The target was the prefoldin alpha subunit from Amoebozoa.

Target sequence: MAAPGGQQGQPIPITSLSLEQLSNLKQQFEEEAQTLAASLQKLKTAGQRFLDSKDSLAALTPETNGREVLAPLTSSLYVKGKLTNVEAVMIDIGTGYYIERTPQQAQEYVDRKLGLVQENAEKLQQALLTKRKNLEAIIGVMQEKMAQQPQ

Starting minibinder sequence: PIVIIIIFDETSEIIEFFAELALQIEENYWKGGESDGDESEEQVDDEIFAALMAIAFQFWASDLKDLLEEDE

Predicted structure:
């Protein structure tokens, strides 16, 4: 088990680090782990929202054309509307632009976003696990060194 | 009244989250550089910054591809 490189390009065993150096490294790794965990949670939440959109898109069939719905104007005011032209949906891409797609094209769009979410979530999960494993090793060495020293 | 179906895309929130988080790391690095020049600590911060920006860029590039294909 080796610490991150502390000098030009050579790994240094964490057992050779002082308690002060180990404490600084522990704090750095704790902060990095918190960042990775928050990033992973953001991707998981966004992924669930994309899955919800995919489920909604799957409900759009020619049989739903013309169905009545209640459309919110405000949180307290609704108006009756009809679903029309369910073969065309608008995607709000978040910059004030909307793109028109068929439900099939919208499903493919959502699937691409889910792929990006899954790929990056896997990378973040692995990085987080590695950081936590290294953190446990640092803590273990710190405890051993403290047990060898006066209070 | 006619209801238009709109699918809300989470990509913008993802881009903003990762870009803002990367900027916070860069800001902390600047302050940390004033107090300590340990290159290994700076290199680890740079790796996290690069990873976050790469995520933001991937989602941004995905949106750009869809905009260029707008011409239906």
């Amino acid at each position: 088990m080796a610490a991150p490189g502390g000098q030009q390009g050579q790994p240094i065993p964490i057992t050779s680090l002082s308690l002060e150096q180990l404490s600084n490294l522990k704090q750095q790794f704790e902060e990095e782990a918190q960042t990775l965990a928050a990033s992973l949670q953001k991707l998981k939440t966004a992924g669930q929202r994309f899955l919800d959109s995919k489920d909604s898109l799957a409900a759009l069939t020619p049989e739903t054309n013309g169905r009545e719905v209640l459309a919110p104007l405000t949180s307290s005011l609704y108006v009756k509307g009809k679903l029309t032209n369910v073969e065309a949906v608008m995607i709000d891409i978040g910059t004030g632009y909307y793109i028109e797609r068929t439900p099939q094209q919208a499903q493919e769009y959502v699937d691409r976003k889910l792929g990006l979410v899954q790929e990056n979530a896997e990378k973040l999960q692995q990085a987080l696990l590695t950081k936590r494993k290294n953190l446990e090793a640092i803590i273990g060495v710190m405890q051993e060194k403290m047990a060898q020293q006066p209070q | 009244p006619i209801v238009i179906i709109i699918i809300f895309d989470e990509t913008s929130e993802i881009i903003e989250f990762f870009a803002e988080l990367a900027l916070q790391i860069e800001e902390n690095y600047w302050k940390g550089g004033e107090s300590d020049g340990d290159e290994s600590e700076e290199q680890v911060d740079d790796e996290i910054f690069a990873a976050l920006m790469a995520i933001a860029f991937q989602f941004w590039a995905s949106d750009l591809k869809d905009l260029l294909e707008e011409d239906e």

None of these binders was made or assayed; every structure and binding effect is a prediction.

The first candidate carried F17Y and D45V. Binder Phe17, in the first helix, lay against target Ala38, Ser39 and Lys42, while binder Asp45, in the second, sat near the like-charged target Glu32. The pair ranked worse than the starting design, which remained the baseline. No reliable binding arrangement emerged, so the loss could not be traced to either substitution.

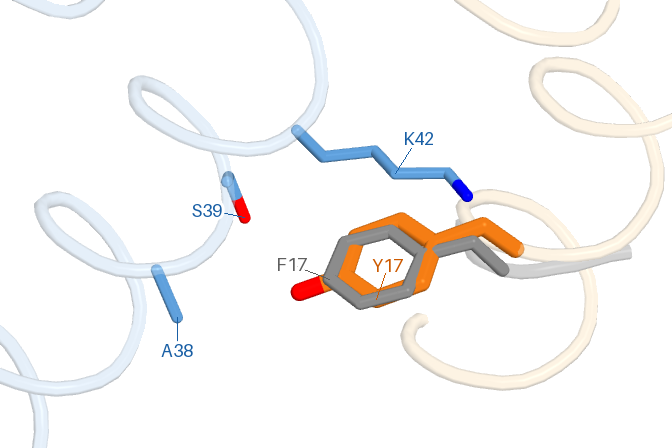
F17Y is shown beside target Ala38, Ser39 and Lys42, with the old side chain gray, the new one orange and target residues blue. In every panel, a dashed line is a polar contact in that particular model; the text goes by what most predictions agree on, which may be fewer bonds.

Next came I7T and V44Q. Ile7, in the binder's N-terminal loop, touched target Leu57 and made backbone hydrogen bonds to Met90 and Asp92; binder Val44 met target Glu32. Predicted binding hardly moved, and neither was kept. Thr7 rested on target Asp92 without those bonds, and Gln44 only grazed the target. Binder Ile4 took over contacts from Ile5, suggesting an adaptable loop.

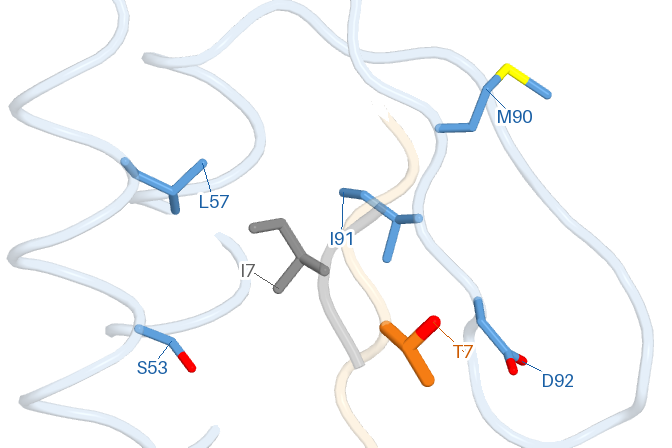
I7T is shown with target Leu57, Met90 and Asp92.

P1I, F8Y, E13D and I14K were tried together. Binder Pro1 hydrogen-bonded to the backbone of target Lys82, Phe8 touched target Asp92, Glu13 formed salt bridges with target Lys42 and Arg49, and Ile14 covered target Ala46. A large predicted loss ruled this candidate out. Its placement was uncertain, but shortening an acid and adding a lysine beside basic target residues may both have hurt.

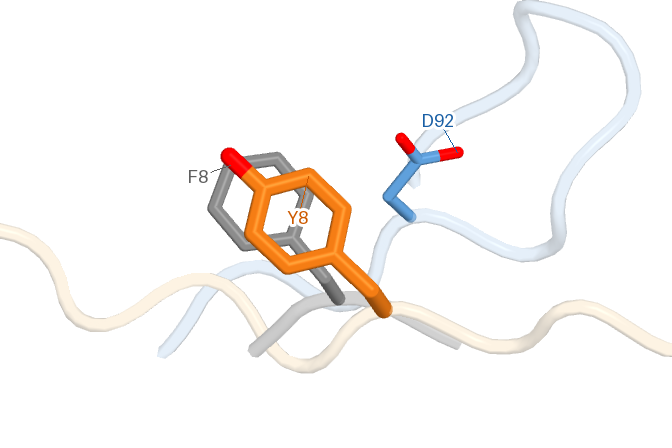
F8Y appears next to target Asp92.

L67M altered a second-helix leucine that leaned on target Ile93. It ranked level with the baseline and was set aside. Methionine kept that contact and also reached target Tyr97, so this patch apparently accepted either hydrophobic side chain.

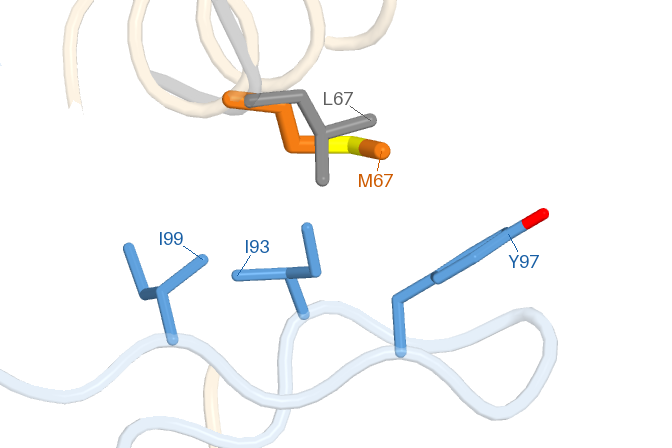
L67M is drawn among target Ile93, Tyr97 and Ile99.

D9E came with F18M. Binder Asp9 hydrogen-bonded to target Tyr109 and the Asp92 backbone, and binder Phe18 sat on target Ser39 and Leu43. The candidate was equivalent by the score, and the baseline stood. Glu9 had no lasting contact, while Met18 retained the ring's partners, implying that neither the bonds of Asp9 nor an aromatic residue at 18 was essential.

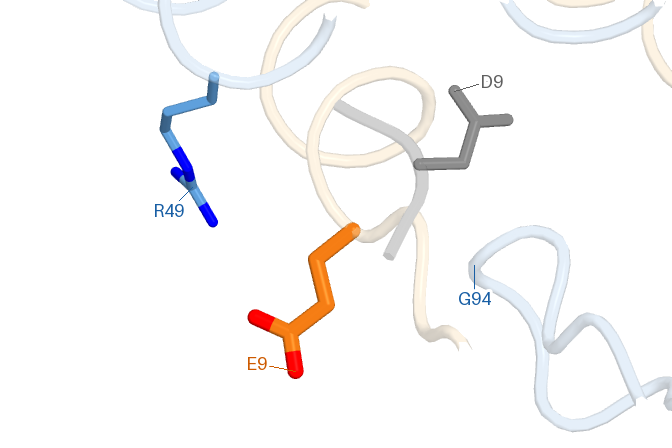
D9E is shown near target Arg49 and Gly94, with the old binder overlaid on the new pose.

Q58E put a charge on a second-helix residue that hydrogen-bonded to target Asn120. No clear gain or loss was predicted, so glutamine stayed. Glutamate preserved the bond and touched target Leu116, but the nearby negative charge of target Glu119 may have offset any benefit.

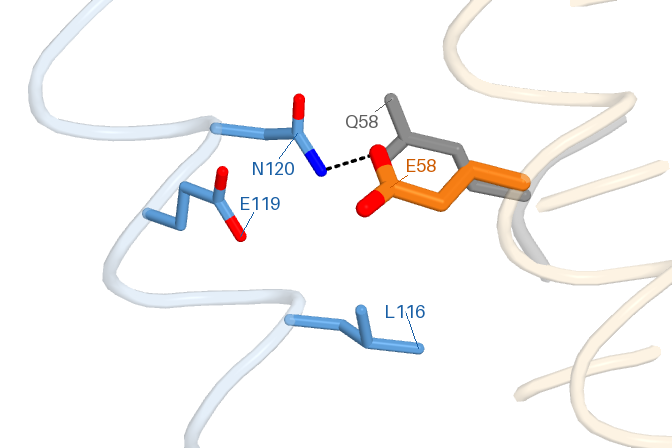
Q58E appears with target Leu116, Glu119 and Asn120.

I7V trimmed the loop residue that contacted target Leu57, Met90 and Asp92. It ranked about the same and was not adopted. Val7 merely brushed target Asp92, while binder Ile6 picked up target Leu57, perhaps compensating.

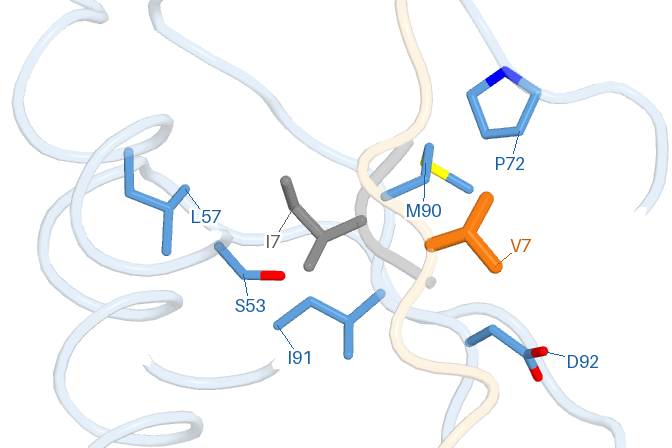
I7V is drawn alongside target Leu57, Met90 and Asp92.

S62D replaced a second-helix serine hydrogen-bonded to target Lys113. The prediction was essentially unchanged, as was the baseline. Aspartate formed salt bridges with target Arg112 and Lys113 and touched Leu116. The charge suited this basic patch, but the cost of shedding water, or contacts lost elsewhere, may have cancelled the advantage.

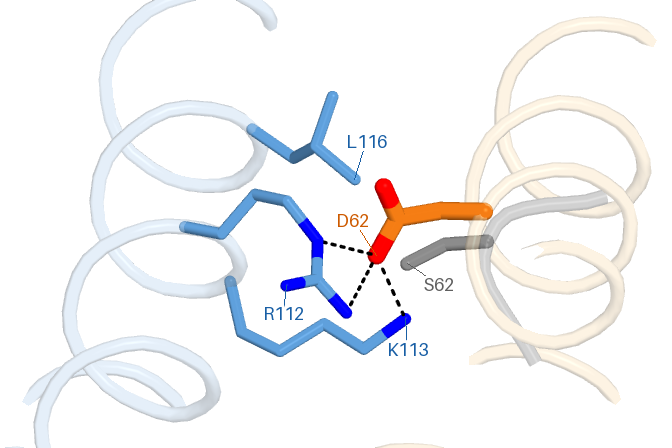
S62D is shown with target Arg112, Lys113 and Leu116.

Another candidate combined I5K, D9S, T11S and A51L. Binder Ile5 lay against target Leu60, Leu83 and Val89 and bonded to the Met90 backbone, and binder Asp9 engaged target Asp92 and Tyr109. Binder Thr11 skimmed target Phe50, Tyr109 and Lys113, whereas binder Ala51 had no consistent partner. This set was predicted to boost binding and became the baseline.

Leu51 now reached from the second helix to target Lys123 and Leu124, while Lys5 touched target Met90, Ser9 met target Asp92, and Ser11 stayed marginal. The binder shifted, with its Ile6 taking over target Leu60 and the backbone bond to Met90. Leucine plausibly filled space that alanine could not, although no substitution was isolated.

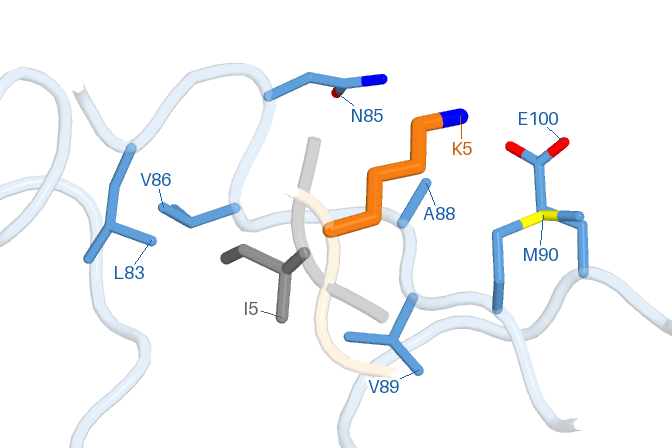
I5K appears among target Leu83, Val89, Met90 and Glu100.

On this baseline came V3I, S62K, D63F and E70R. Binder Val3 touched target Thr84, Ser62 bonded to target Lys113, and Glu70 paired with target Arg101. Binder Asp63 touched target Ile93, hydrogen-bonded to Tyr109 and formed a salt bridge with Lys113. The candidate was far inferior by the score and was dropped. It had no dependable pose; removing acids and adding positive charges opposite a basic surface was a likely cause.

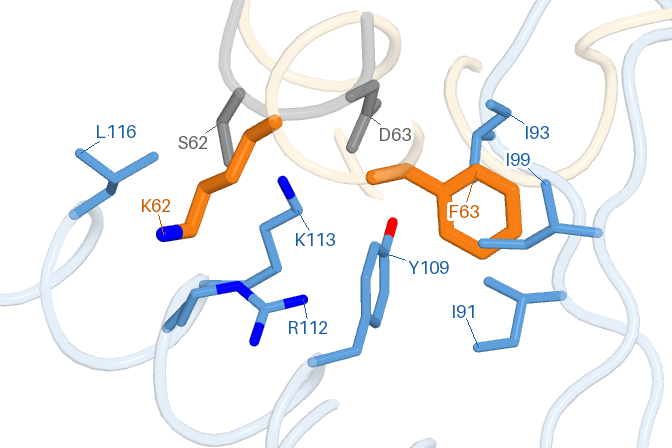
D63F and S62K are overlaid on the earlier design's pose, near target Ile93, Tyr109, Arg112 and Lys113.

S12D and F59L changed a serine lightly touching target Asp92 and Gly94 and a phenylalanine nestled against target Lys113, Leu116 and Val117. Together they were predicted to diminish binding sharply, and both were discarded. The complex could not be modelled with confidence. Repulsion from target Asp92, poorer filling of the ring's site, or both could have been responsible.

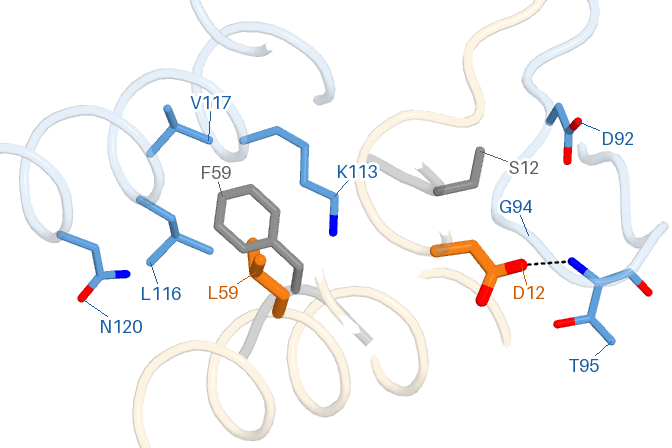
F59L and S12D are shown with target Asp92, Gly94, Lys113, Leu116 and Val117.

S40I and V44S lay early in the binder's second helix, where Ser40 lacked a stable contact and Val44 met target Glu32. The result was a predicted gain, and both entered the baseline. Ile40 settled against target Ile12 and Leu25, while Ser44 touched target Phe29 and hydrogen-bonded to Glu32 and Lys131. Each seemed a better chemical match, one covering nonpolar surface and the other offering a hydroxyl to charged groups, but their contributions were not separated.

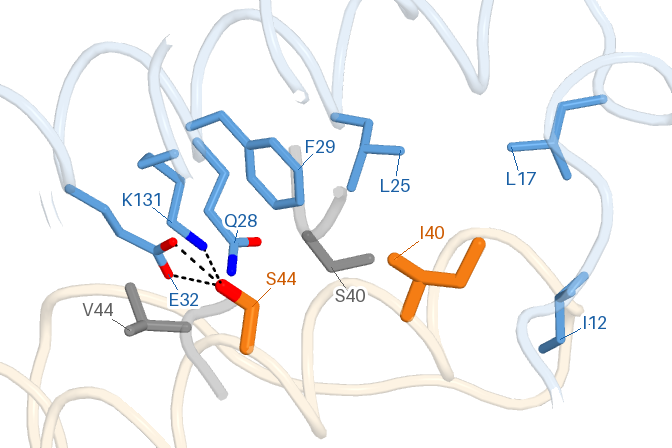
V44S and S40I appear with target Ile12, Leu25, Phe29, Glu32 and Lys131, the old binder overlaid on the new pose.

I2S and I7V altered loop residues then touching target Gly81 and Tyr98, respectively. The ranking scarcely changed, and both isoleucines stayed. Ser2 only grazed target Asn85 and Val7 target Asp92, but binder Phe8 gained packing on target Ile91, Tyr109 and Val110, possibly making up the difference.

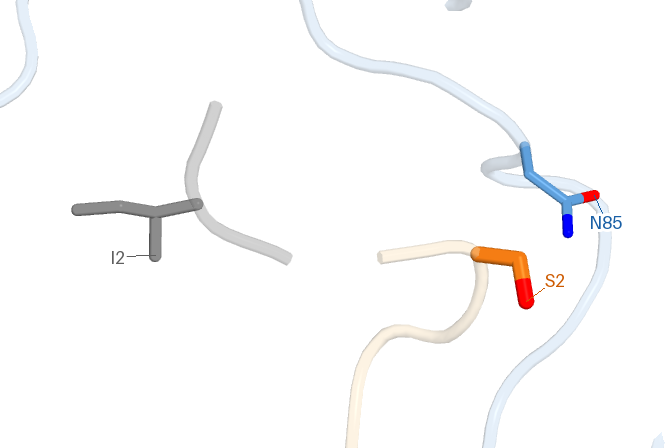
I2S is shown beside target Asn85, with the old binder superimposed on the new pose.

D45V was then tried alone, removing the binder acid near target Glu32. It proved superior by the score and was carried forward. Val45 rested on target Gln28 and made a backbone hydrogen bond to Glu32, and binder Ile25 gained contact with target Glu32 and Thr35. Relief of charge repulsion was a reasonable explanation. The first candidate had ranked worse with this substitution, but it had also carried F17Y and lacked the intervening changes.

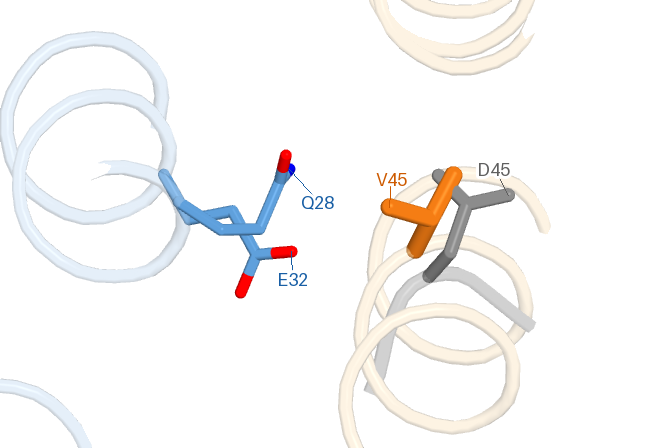
D45V is drawn with target Gln28 and Glu32.

S9D, S11T, D66E and L67M followed. Binder Ser9 and Ser11 were at the fringe of the interface. Binder Asp66 formed salt bridges with target Arg112 and Lys113, touched Tyr109 and made a backbone hydrogen bond to Arg101; binder Leu67 lay on target Ile93 and Tyr97. The combination ranked alongside the baseline without replacing it. Positions 9 and 11 stayed peripheral, Glu66 retained target Tyr109 and Arg112, and Met67 kept leucine's partners. Conserving charge at 66 and hydrophobicity at 67 apparently sufficed.

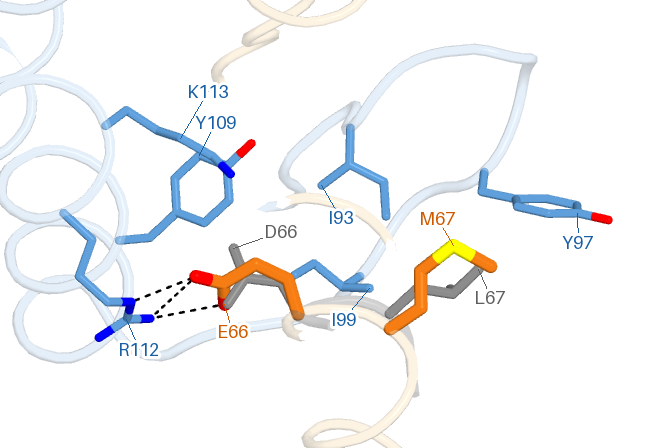
D66E and L67M appear with target Ile93, Tyr97, Tyr109, Arg112 and Lys113.

I7V returned with S11A. Binder Ile7 now contacted target Asp92 and Tyr98, and binder Ser11 still skimmed target Phe50, Tyr109 and Lys113. The predicted effect was neutral, and neither was retained. Val7 kept target Tyr98 and Ala11 remained marginal, suggesting that the deleted groups contributed little.

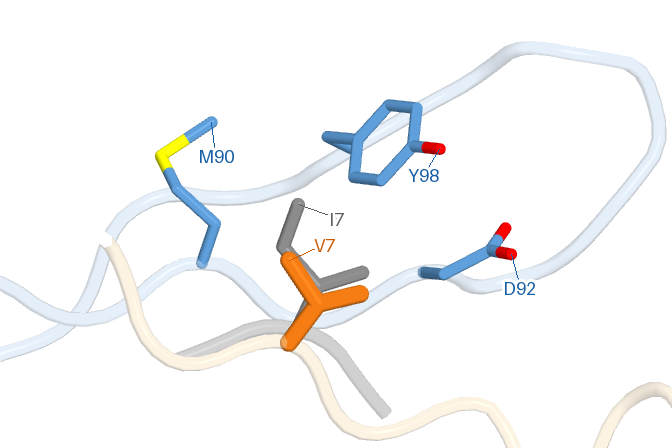
I7V is shown near target Met90, Asp92 and Tyr98.

F8I and F17N each removed a ring. Binder Phe8 lay among target Ser53, Leu57 and Ile91 with a backbone bond to Asp92, and binder Phe17 covered target Ser39 and Lys42. By the score this was roughly a tie, so the baseline held. Ile8 touched target Val89 and made backbone bonds to Met90 and Asp92, while Asn17 kept target Lys42. Binder Leu21 picked up target Ser39 and Lys42, perhaps standing in for Phe17.

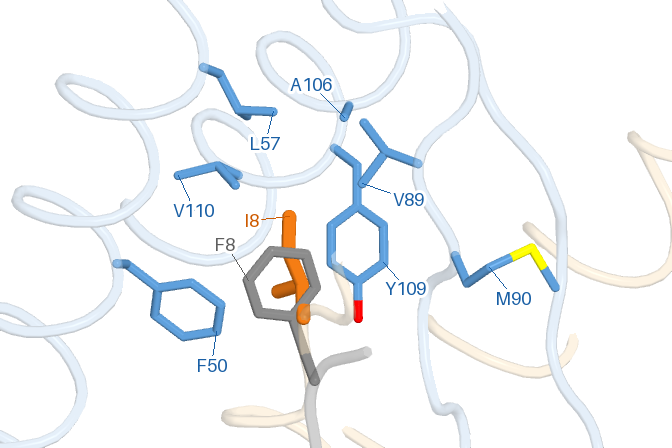
F8I is drawn among target Phe50, Leu57, Val89, Met90 and Tyr109.

F17Y, D36G, E41A and S62N formed another candidate. Binder Phe17 touched target Ser39 and Lys42, loop residue Asp36 had no regular partner, Glu41 engaged target Asn24 and Leu25, and Ser62 bonded to target Lys113. Predicted binding was similar, and none was adopted. Tyr17 kept the ring's contacts, Gly36 stayed uninvolved, Ala41 made a backbone bond to target Gln28, and Asn62 hydrogen-bonded to target Arg112 and Lys113. Contacts lost by binder Val45 may have balanced the additions. Tyrosine was thus tolerated here, leaving the first candidate's loss unexplained.

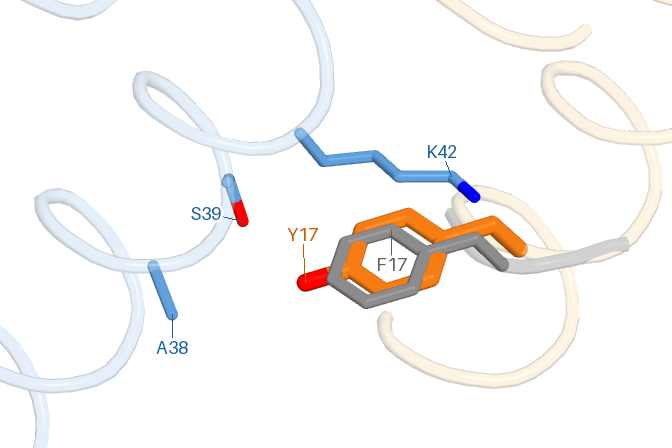
F17Y appears against target Ala38, Ser39 and Lys42.

The best design overall carried I5K, D9S, T11S, S40I, V44S, D45V and A51L. It ranked far better than the start, with a confidently predicted interface.

Final sequence: PIVIKIIFSESSEIIEFFAELALQIEENYWKGGESDGDEIEEQSVDEIFALLMAIAFQFWASDLKDLLEEDE

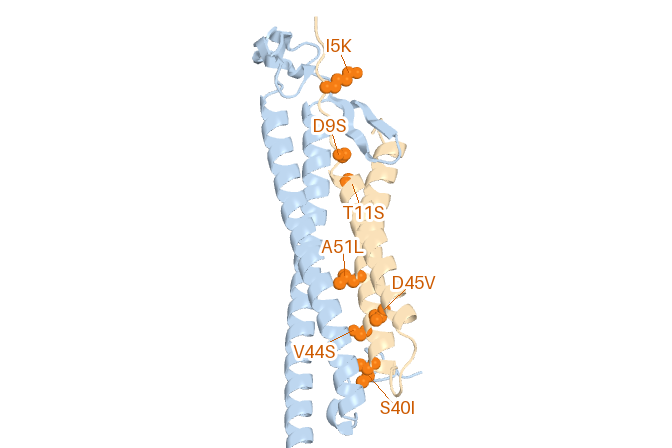
The whole final complex is shown with the target pale blue, the binder pale orange and side chains differing from the start as orange spheres.

The predictions favored a second helix whose chemistry tracked the target surface. Hydrophobic side chains suited binder position 40, against target Ile12 and Leu25, and positions 48, 51, 55 and 59, along target Leu36, Leu124, Leu116 and Val117. Near target Glu32, they favored a small hydrogen-bonding residue at 44 and valine over aspartate at 45, the only gain isolated to one substitution. Acids at binder positions 63 and 66 complemented target Arg112 and Lys113, position 62 accepted serine, aspartate or asparagine, and 67 took leucine or methionine.

In the binder's first helix, nonpolar residues at 14 and 18 covered target Leu43, and binder Glu13 paired with target Arg49. The N-terminal loop formed backbone bonds to target Met90 and Asp92 and tolerated varied side chains. The changes to avoid, inferred from combinations only, were adding positive charge or removing acids opposite the target's basic patches, placing an acid at binder position 12 near target Asp92, and shrinking binder Phe59.